# Side-chain swaps in a minibinder for a YdhG-like domain-containing protein

The target is a YdhG-like domain-containing protein: MQLRPIDDFFEQQTEPNKSCLLSLRALLLKQDPFITEEWKYKLPSYYFKGKMLCYLWIHKKFNINGVPQPYIGIVDGNKLEDADLVTEKRVRMKILLIDPTDDIPVERIEMLIKNLVLLRG

The starting binder, our first reference: MNIEDFVDIYLDPYIGASKKGLDKAYKEMLEYVEKEGFKTEKQKEKAKKYIAKRVKEYYKEYNQ

The two are predicted to dock like this:
Amino acid sequence: MQLRPIDDFFEQQTEPNKSCLLSLRALLLKQDPFITEEWKYKLPSYYFKGKMLCYLWIHKKFNINGVPQPYIGIVDGNKLEDADLVTEKRVRMKILLIDPTDDIPVERIEMLIKNLVLLRG
Amino acid sequence: MNIEDFVDIYLDPYIGASKKGLDKAYKEMLEYVEKEGFKTEKQKEKAKKYIAKRVKEYYKEYNQ
């Protein structure tokens, strides 16, 4: 009867991040029929055949015009050579920062996820 | 679970955050370890030790 934690996460976001995160959610789930969504580590997490591919979150420091930037966190991102991915202090992850005030880079995200699925496959 | 993945993921929202935010993240990670993430006390102890190690690097920014 109550919202699942993952639904509550998306419901409580404010614009423009809410629309951005919902669009990212839909895009990730569309990439492969074996991709599943879980509420894990208190954030939306996306798995392929039982192994985590990526997750969604919002950066506490990076923003665009005062709007905190959503991002896609990439599991094993340290194994990727992609100039758009950011490491900071992460050991194994990298992130793709998203501008919530602009069009989502659909083709880039699709290519990224396709590569992640292939690495798991 | 892979503790390196957990810490990377969980600290992500707090990179560049305030000291209060980092304190909250640390507490929440310890609670997760106790309640959900690991099955044995030995695994929990290893996880807590690793969490403390990783969080310590972030706290260095506040010891100026």

All structures and outcomes here are computed predictions, with nothing measured in a lab.

## Design 1

Problem: Binder Met1 rests against target Tyr41. Would swapping methionine 1 to glutamate be a step backward?

Solution: No, it is a large predicted step forward, and this becomes the reference. Glu1 stays against target Tyr41, hydrogen-bonds to it and forms a salt bridge with target Lys40. These bonds probably outweigh the contacts lost by binder Asp8.

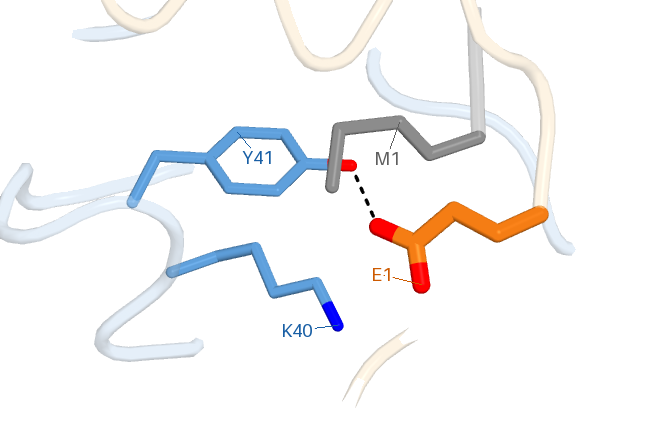
Methionine 1 (gray) to glutamate (orange), with target Lys40 and Tyr41 (blue). Dashes in these pictures mark polar contacts in a single prediction; the text counts only contacts that most of the models share.

## Design 2

Problem: Binder Asp8 now only grazes target Arg92 and Met93. How does aspartate 8 to glutamate compare with the reference?

Solution: It probably matches the reference in predicted binding, and Asp8 stays. Glu8 grazes the same residues, so the extra length apparently adds little.

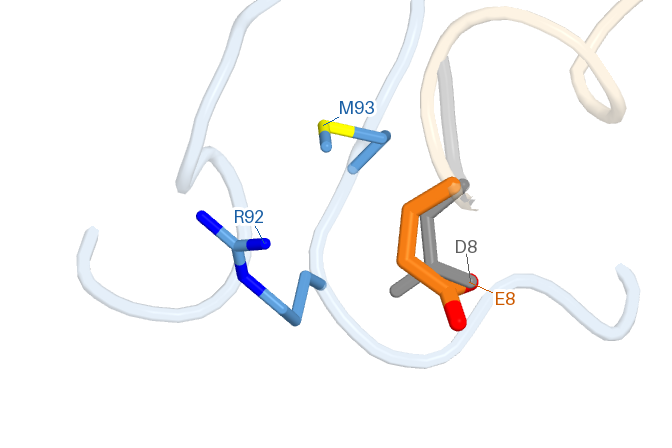
Aspartate 8 to glutamate, with target Arg92 and Met93.

## Design 3

Problem: Binder Ile9 nestles among target Tyr41, Met52, Tyr55, Val75 and Met93, while binder Glu28 pairs with target Lys42. Should isoleucine 9 to methionine plus glutamate 28 to alanine weaken binding?

Solution: Yes, predicted binding is worse. Met9 trades target Val75 for Leu43, and Ala28 loses the salt bridge. Either change could be responsible.

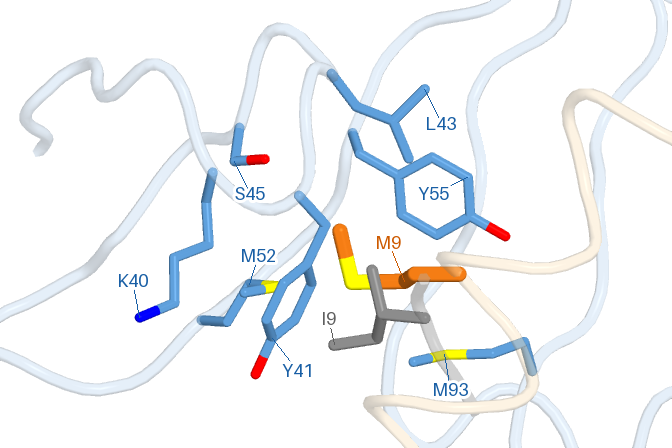
Isoleucine 9 to methionine, with target residues including Tyr41, Leu43, Met52, Tyr55 and Met93.

## Design 4

Problem: Suppose the only swap is glutamate 28 to aspartate, shortening the partner of target Lys42. What happens to binding?

Solution: Predicted binding stays put, and Glu28 is kept. Asp28 still makes the salt bridge, suggesting that either acid can reach.

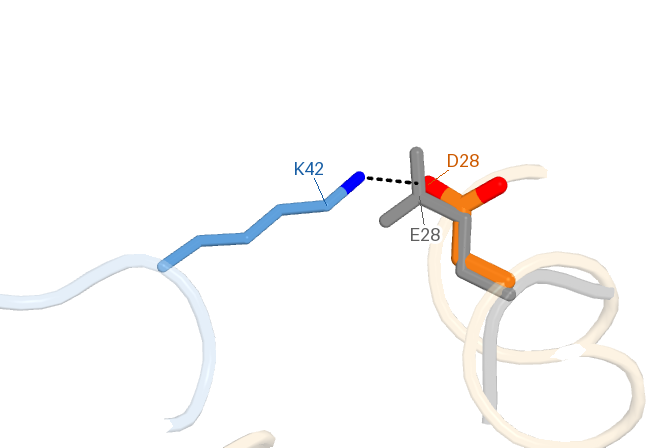
Glutamate 28 to aspartate, with target Lys42.

## Design 5

Problem: Asp12, in the binder's first helix, hydrogen-bonds to target Tyr55 and Tyr71 and pairs with target Arg90. Would aspartate 12 to arginine be a setback?

Solution: Yes, modelled binding worsens sharply. Arg12 loses those bonds and lies against target Leu43 and Trp57 instead. A long, positive side chain probably cannot replace an acid beside target Arg90.

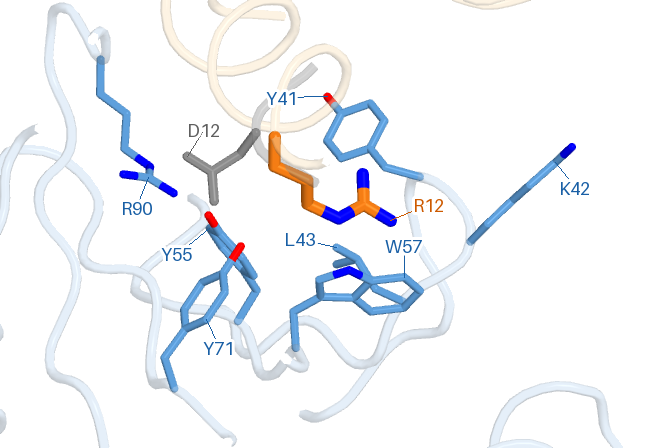
Aspartate 12 to arginine, with target residues including Leu43, Tyr55, Trp57, Tyr71 and Arg90.

## Design 6

Problem: Tyr32, in the binder's second helix, hydrogen-bonds to target Lys40 and leans on target Tyr41. How does tyrosine 32 to phenylalanine fare?

Solution: It is predicted to fall far short of the reference. Phe32 loses the hydrogen bond and only brushes target Tyr41, suggesting that the hydroxyl also holds the ring in place.

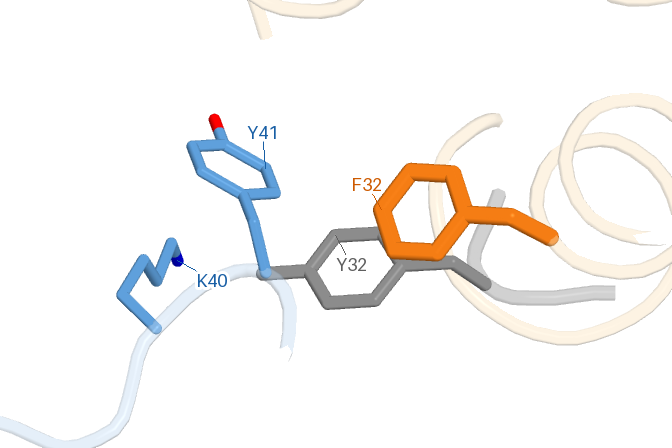
Tyrosine 32 to phenylalanine, with target Lys40 and Tyr41.

## Design 7

Problem: Binder Tyr10 also lies against target Tyr41. Should a design with tyrosine 10 to isoleucine bind worse than the reference?

Solution: Yes, far worse in the prediction. Ile10 hardly reaches target Tyr41, and binder Glu28 loses its salt bridge. The shorter, branched side chain probably cannot replace the ring's broad surface.

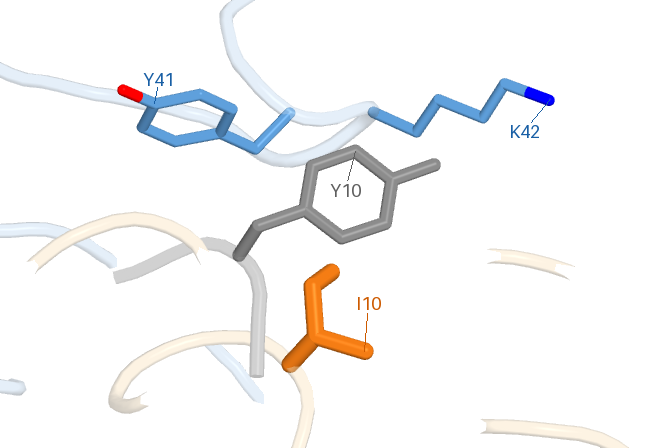
Tyrosine 10 to isoleucine, with target Tyr41 and Lys42.

## Design 8

Problem: Tyr50, in the binder's third helix, has no lasting contact with the target. What happens on swapping tyrosine 50 to glutamate?

Solution: Predicted binding increases, making this the reference. Glu50 has no lasting contact either, but binder Asp8 gains hydrogen bonds to the backbone of target Val91, Arg92 and Met93. The effect seems indirect, perhaps through attraction to this lysine- and arginine-rich surface.

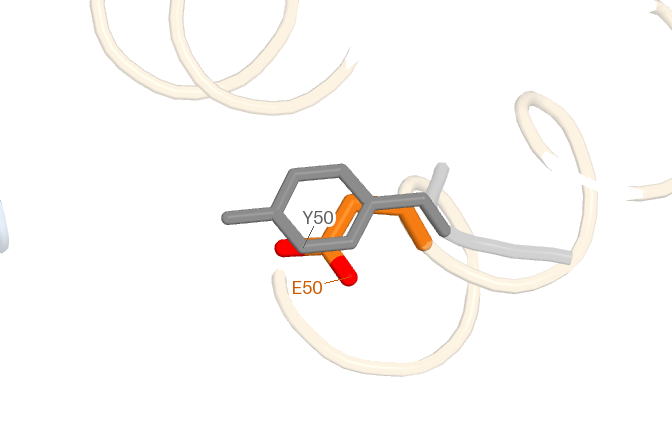
Tyrosine 50 to glutamate, with no target residue close enough to show.

## Design 9

Problem: Binder Asp8 now grips that target backbone, and binder Tyr58 rests on target Lys89. Would aspartate 8 to tryptophan plus tyrosine 58 to histidine be a step backward?

Solution: Yes, predicted binding worsens. Trp8 touches target Val91 and Arg92 without the backbone hydrogen bonds, and His58 loses hold of the target. Either loss could explain the decline.

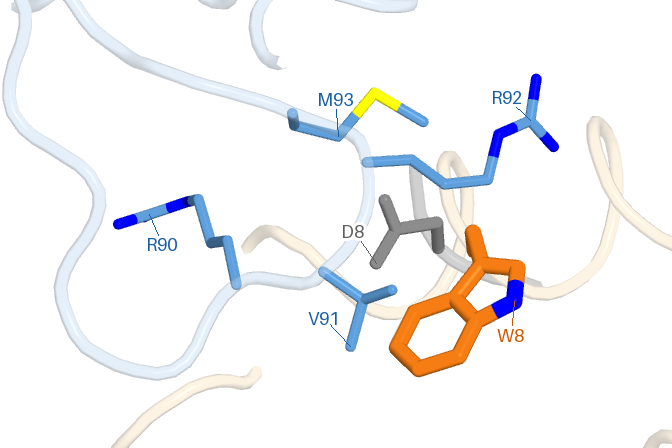
Aspartate 8 to tryptophan, with target Arg90, Val91, Arg92 and Met93.

## Design 10

Problem: Binder Phe6 presses against target Tyr41. How does phenylalanine 6 to arginine compare with the reference?

Solution: It is expected to underperform by a wide margin. Arg6 only skims target Tyr41, and binder Glu1 loses its salt bridge with target Lys40. The swap probably removes useful ring packing and unsettles the neighbouring charge pair.

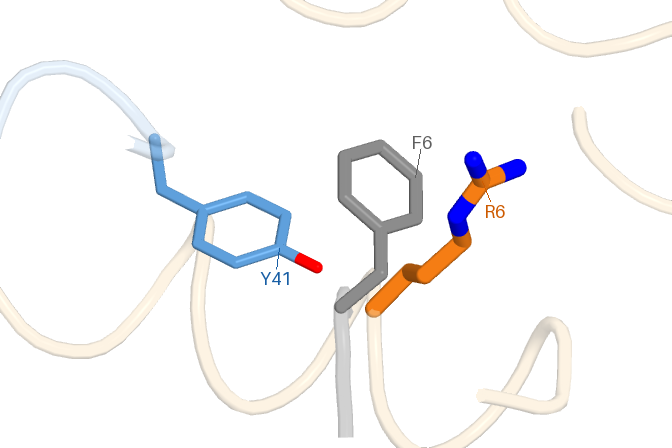
Phenylalanine 6 to arginine, with target Tyr41.

## Design 11

Problem: Binder Gly21 has no regular target partner, while binder Glu61 pairs with target Lys89. What happens with glycine 21 to glutamate plus glutamate 61 to aspartate?

Solution: Computed binding increases, and both swaps enter the reference. Glu21 forms a salt bridge from the second helix to target Lys60, and Asp61 keeps the one to target Lys89. The added bridge is a plausible cause, though neither swap is tested alone.

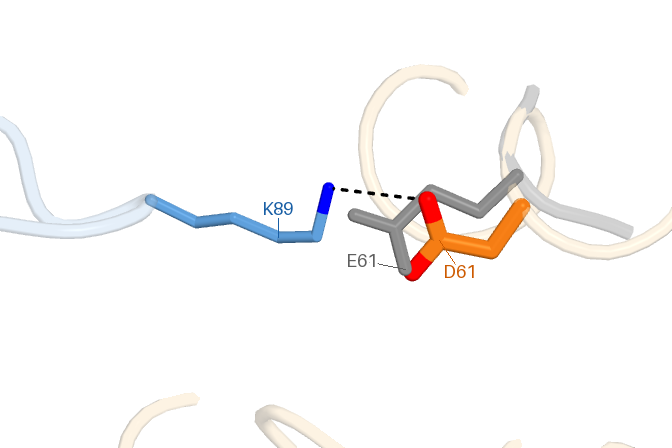
Glutamate 61 to aspartate, with target Lys89.

## Design 12

Problem: Tyr59, in the binder's third helix, makes no sustained target contact. Should tyrosine 59 to lysine weaken binding?

Solution: Yes, predicted binding is worse. Lys59 also stays clear, while binder Arg54 slips off target Val91. The contacts explain little, though the ring may support the binder's own fold.

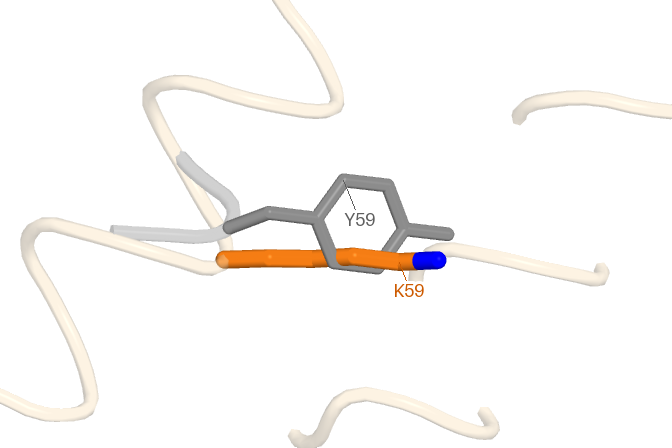
Tyrosine 59 to lysine, with no target residue near enough to show.

## Design 13

Problem: Binder Arg54 hydrogen-bonds to the backbone of target Lys89 and touches target Val91. Would arginine 54 to tyrosine be a setback?

Solution: Yes, modelled binding worsens. Tyr54 keeps neither contact, probably because a rigid ring cannot copy arginine's flexible reach toward the backbone.

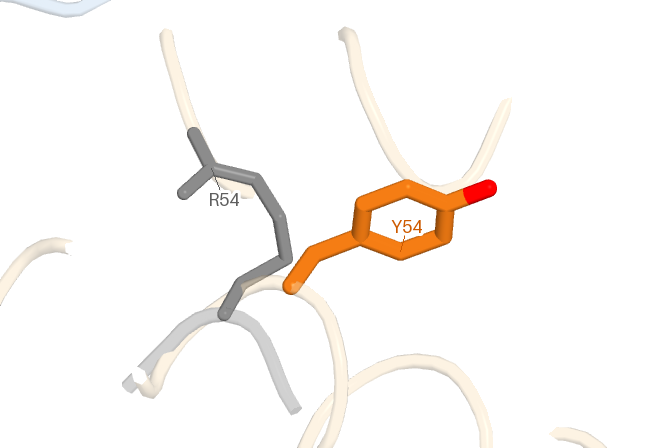
Arginine 54 to tyrosine, with the old binder overlaid on the new pose and no target residue close enough to show.

## Design 14

Problem: Binder Ile9 sits among target Tyr41, Met52, Tyr55 and Met93. What does isoleucine 9 to valine do to binding?

Solution: Predicted binding decreases. Val9 picks up target Leu43 but loses target Met93, and binder Asp8 loses a backbone hydrogen bond. The smaller side chain probably fills this hydrophobic pocket less well.

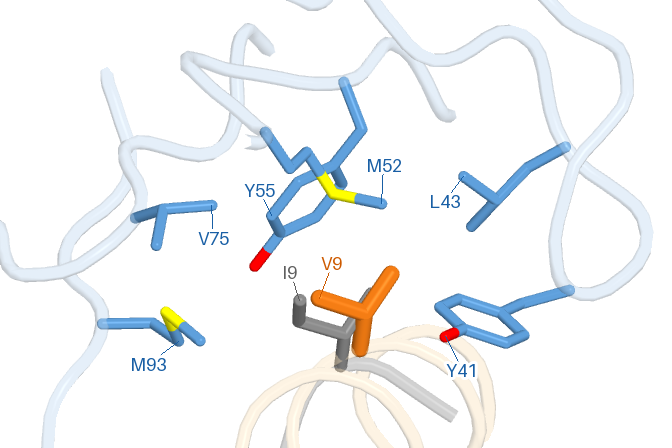
Isoleucine 9 to valine, with target Tyr41, Leu43, Met52, Tyr55, Val75 and Met93.

## Design 15

Problem: Neither Gln43 nor Tyr59, both in the binder's third helix, consistently touches the target. Should glutamine 43 to glutamate plus tyrosine 59 to lysine weaken binding?

Solution: Yes, predicted binding is far worse. Neither new residue engages the target, yet binder Ile15 loses target Glu88, Lys89 and Arg90. Lys59 alone costs less in design 12, so Glu43 probably adds harm, by a route that is unclear.

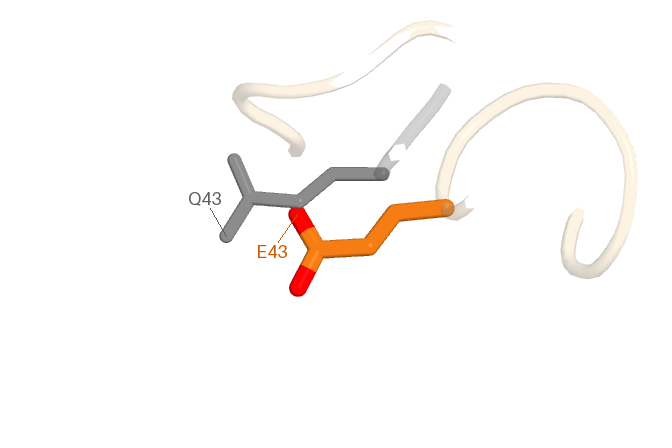
Glutamine 43 to glutamate, with no target residue close enough to show.

## Design 16

Problem: Binder Asp5 pairs with target Arg92 and touches target Met93, but sits near the like charge of target Asp76. Binder Tyr58 rests on target Lys89. How does aspartate 5 to tyrosine plus tyrosine 58 to serine fare?

Solution: It probably matches the reference in predicted binding, and neither swap is kept. Tyr5 lies against target Val75, Asp76, Arg92 and Met93, hydrogen-bonding to Asp76, while Ser58 loses contact. Gains and losses may cancel.

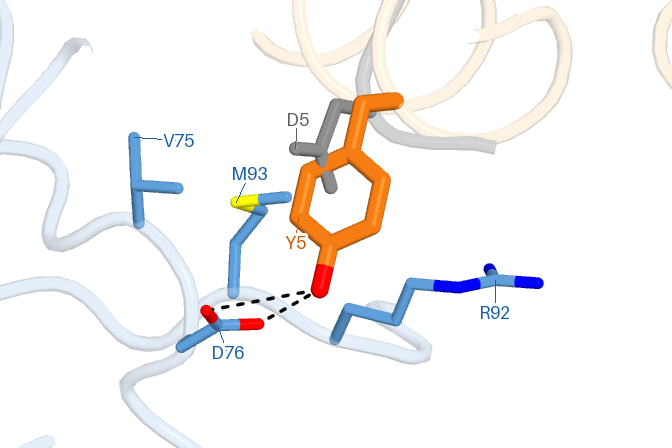
Aspartate 5 to tyrosine, with target Val75, Asp76, Arg92 and Met93.

## Design 17

Problem: Binder Asp8 bonds to the target backbone from Val91 to Met93, while binder Lys19 has no regular target partner. Would aspartate 8 to glutamate plus lysine 19 to glutamate be a step backward?

Solution: Yes, predicted binding worsens greatly. Glu8 keeps those bonds and Glu19 finds no partner, but binder Glu1 and Tyr10 lose target Tyr41. The neutral result of design 2 casts suspicion on Glu19, but position 8 is scarcely engaged there, so the cause remains uncertain.

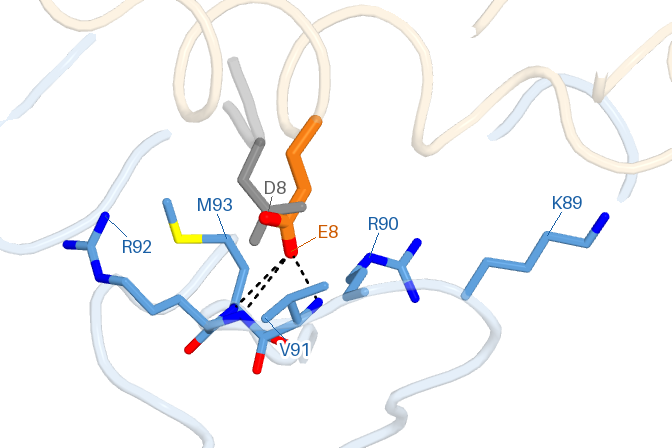
Aspartate 8 to glutamate, with target Lys89 through Met93.

## What this target wants from a binder

Design 11 is best overall, with predicted binding far better than the start. It carries methionine 1, glycine 21 and tyrosine 50 each swapped to glutamate, plus glutamate 61 to aspartate.

Its sequence: ENIEDFVDIYLDPYIGASKKELDKAYKEMLEYVEKEGFKTEKQKEKAKKEIAKRVKEYYKDYNQ

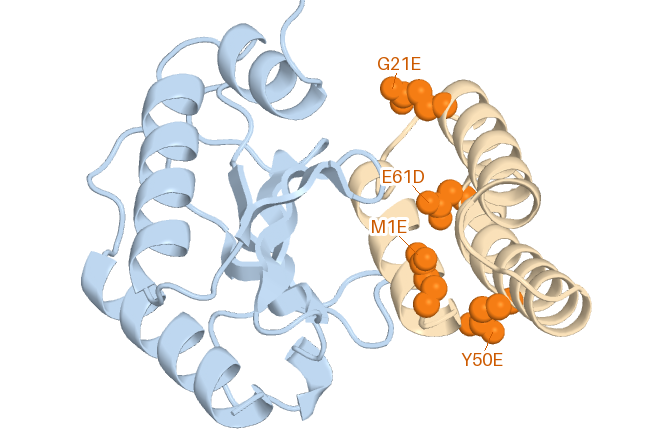
The final complex, with the target pale blue, the binder pale orange and the changed side chains as orange spheres.

The predictions favor aromatic rings at binder positions 6, 10 and 32 around target Tyr41, including the hydroxyl of Tyr32. They prefer isoleucine to valine in the pocket at position 9. Binder Asp12 suits target Tyr55, Tyr71 and Arg90, while binder Asp8 and Arg54 hold the backbone of the target loop from Lys89 to Met93.

They also favor acids at binder positions 1, 21, 28 and 61, facing target Lys40, Lys60, Lys42 and Lys89 respectively, with the clearest evidence at position 1. Glutamate is preferred at position 50 despite lacking direct contact.

The predictions argue against arginine at binder positions 6 and 12, trimming the side chains around target Tyr41, and lysine in place of binder Tyr59. Adding acids indiscriminately is also risky, since the paired swaps that include Glu19 or Glu43 are both predicted to bind far worse.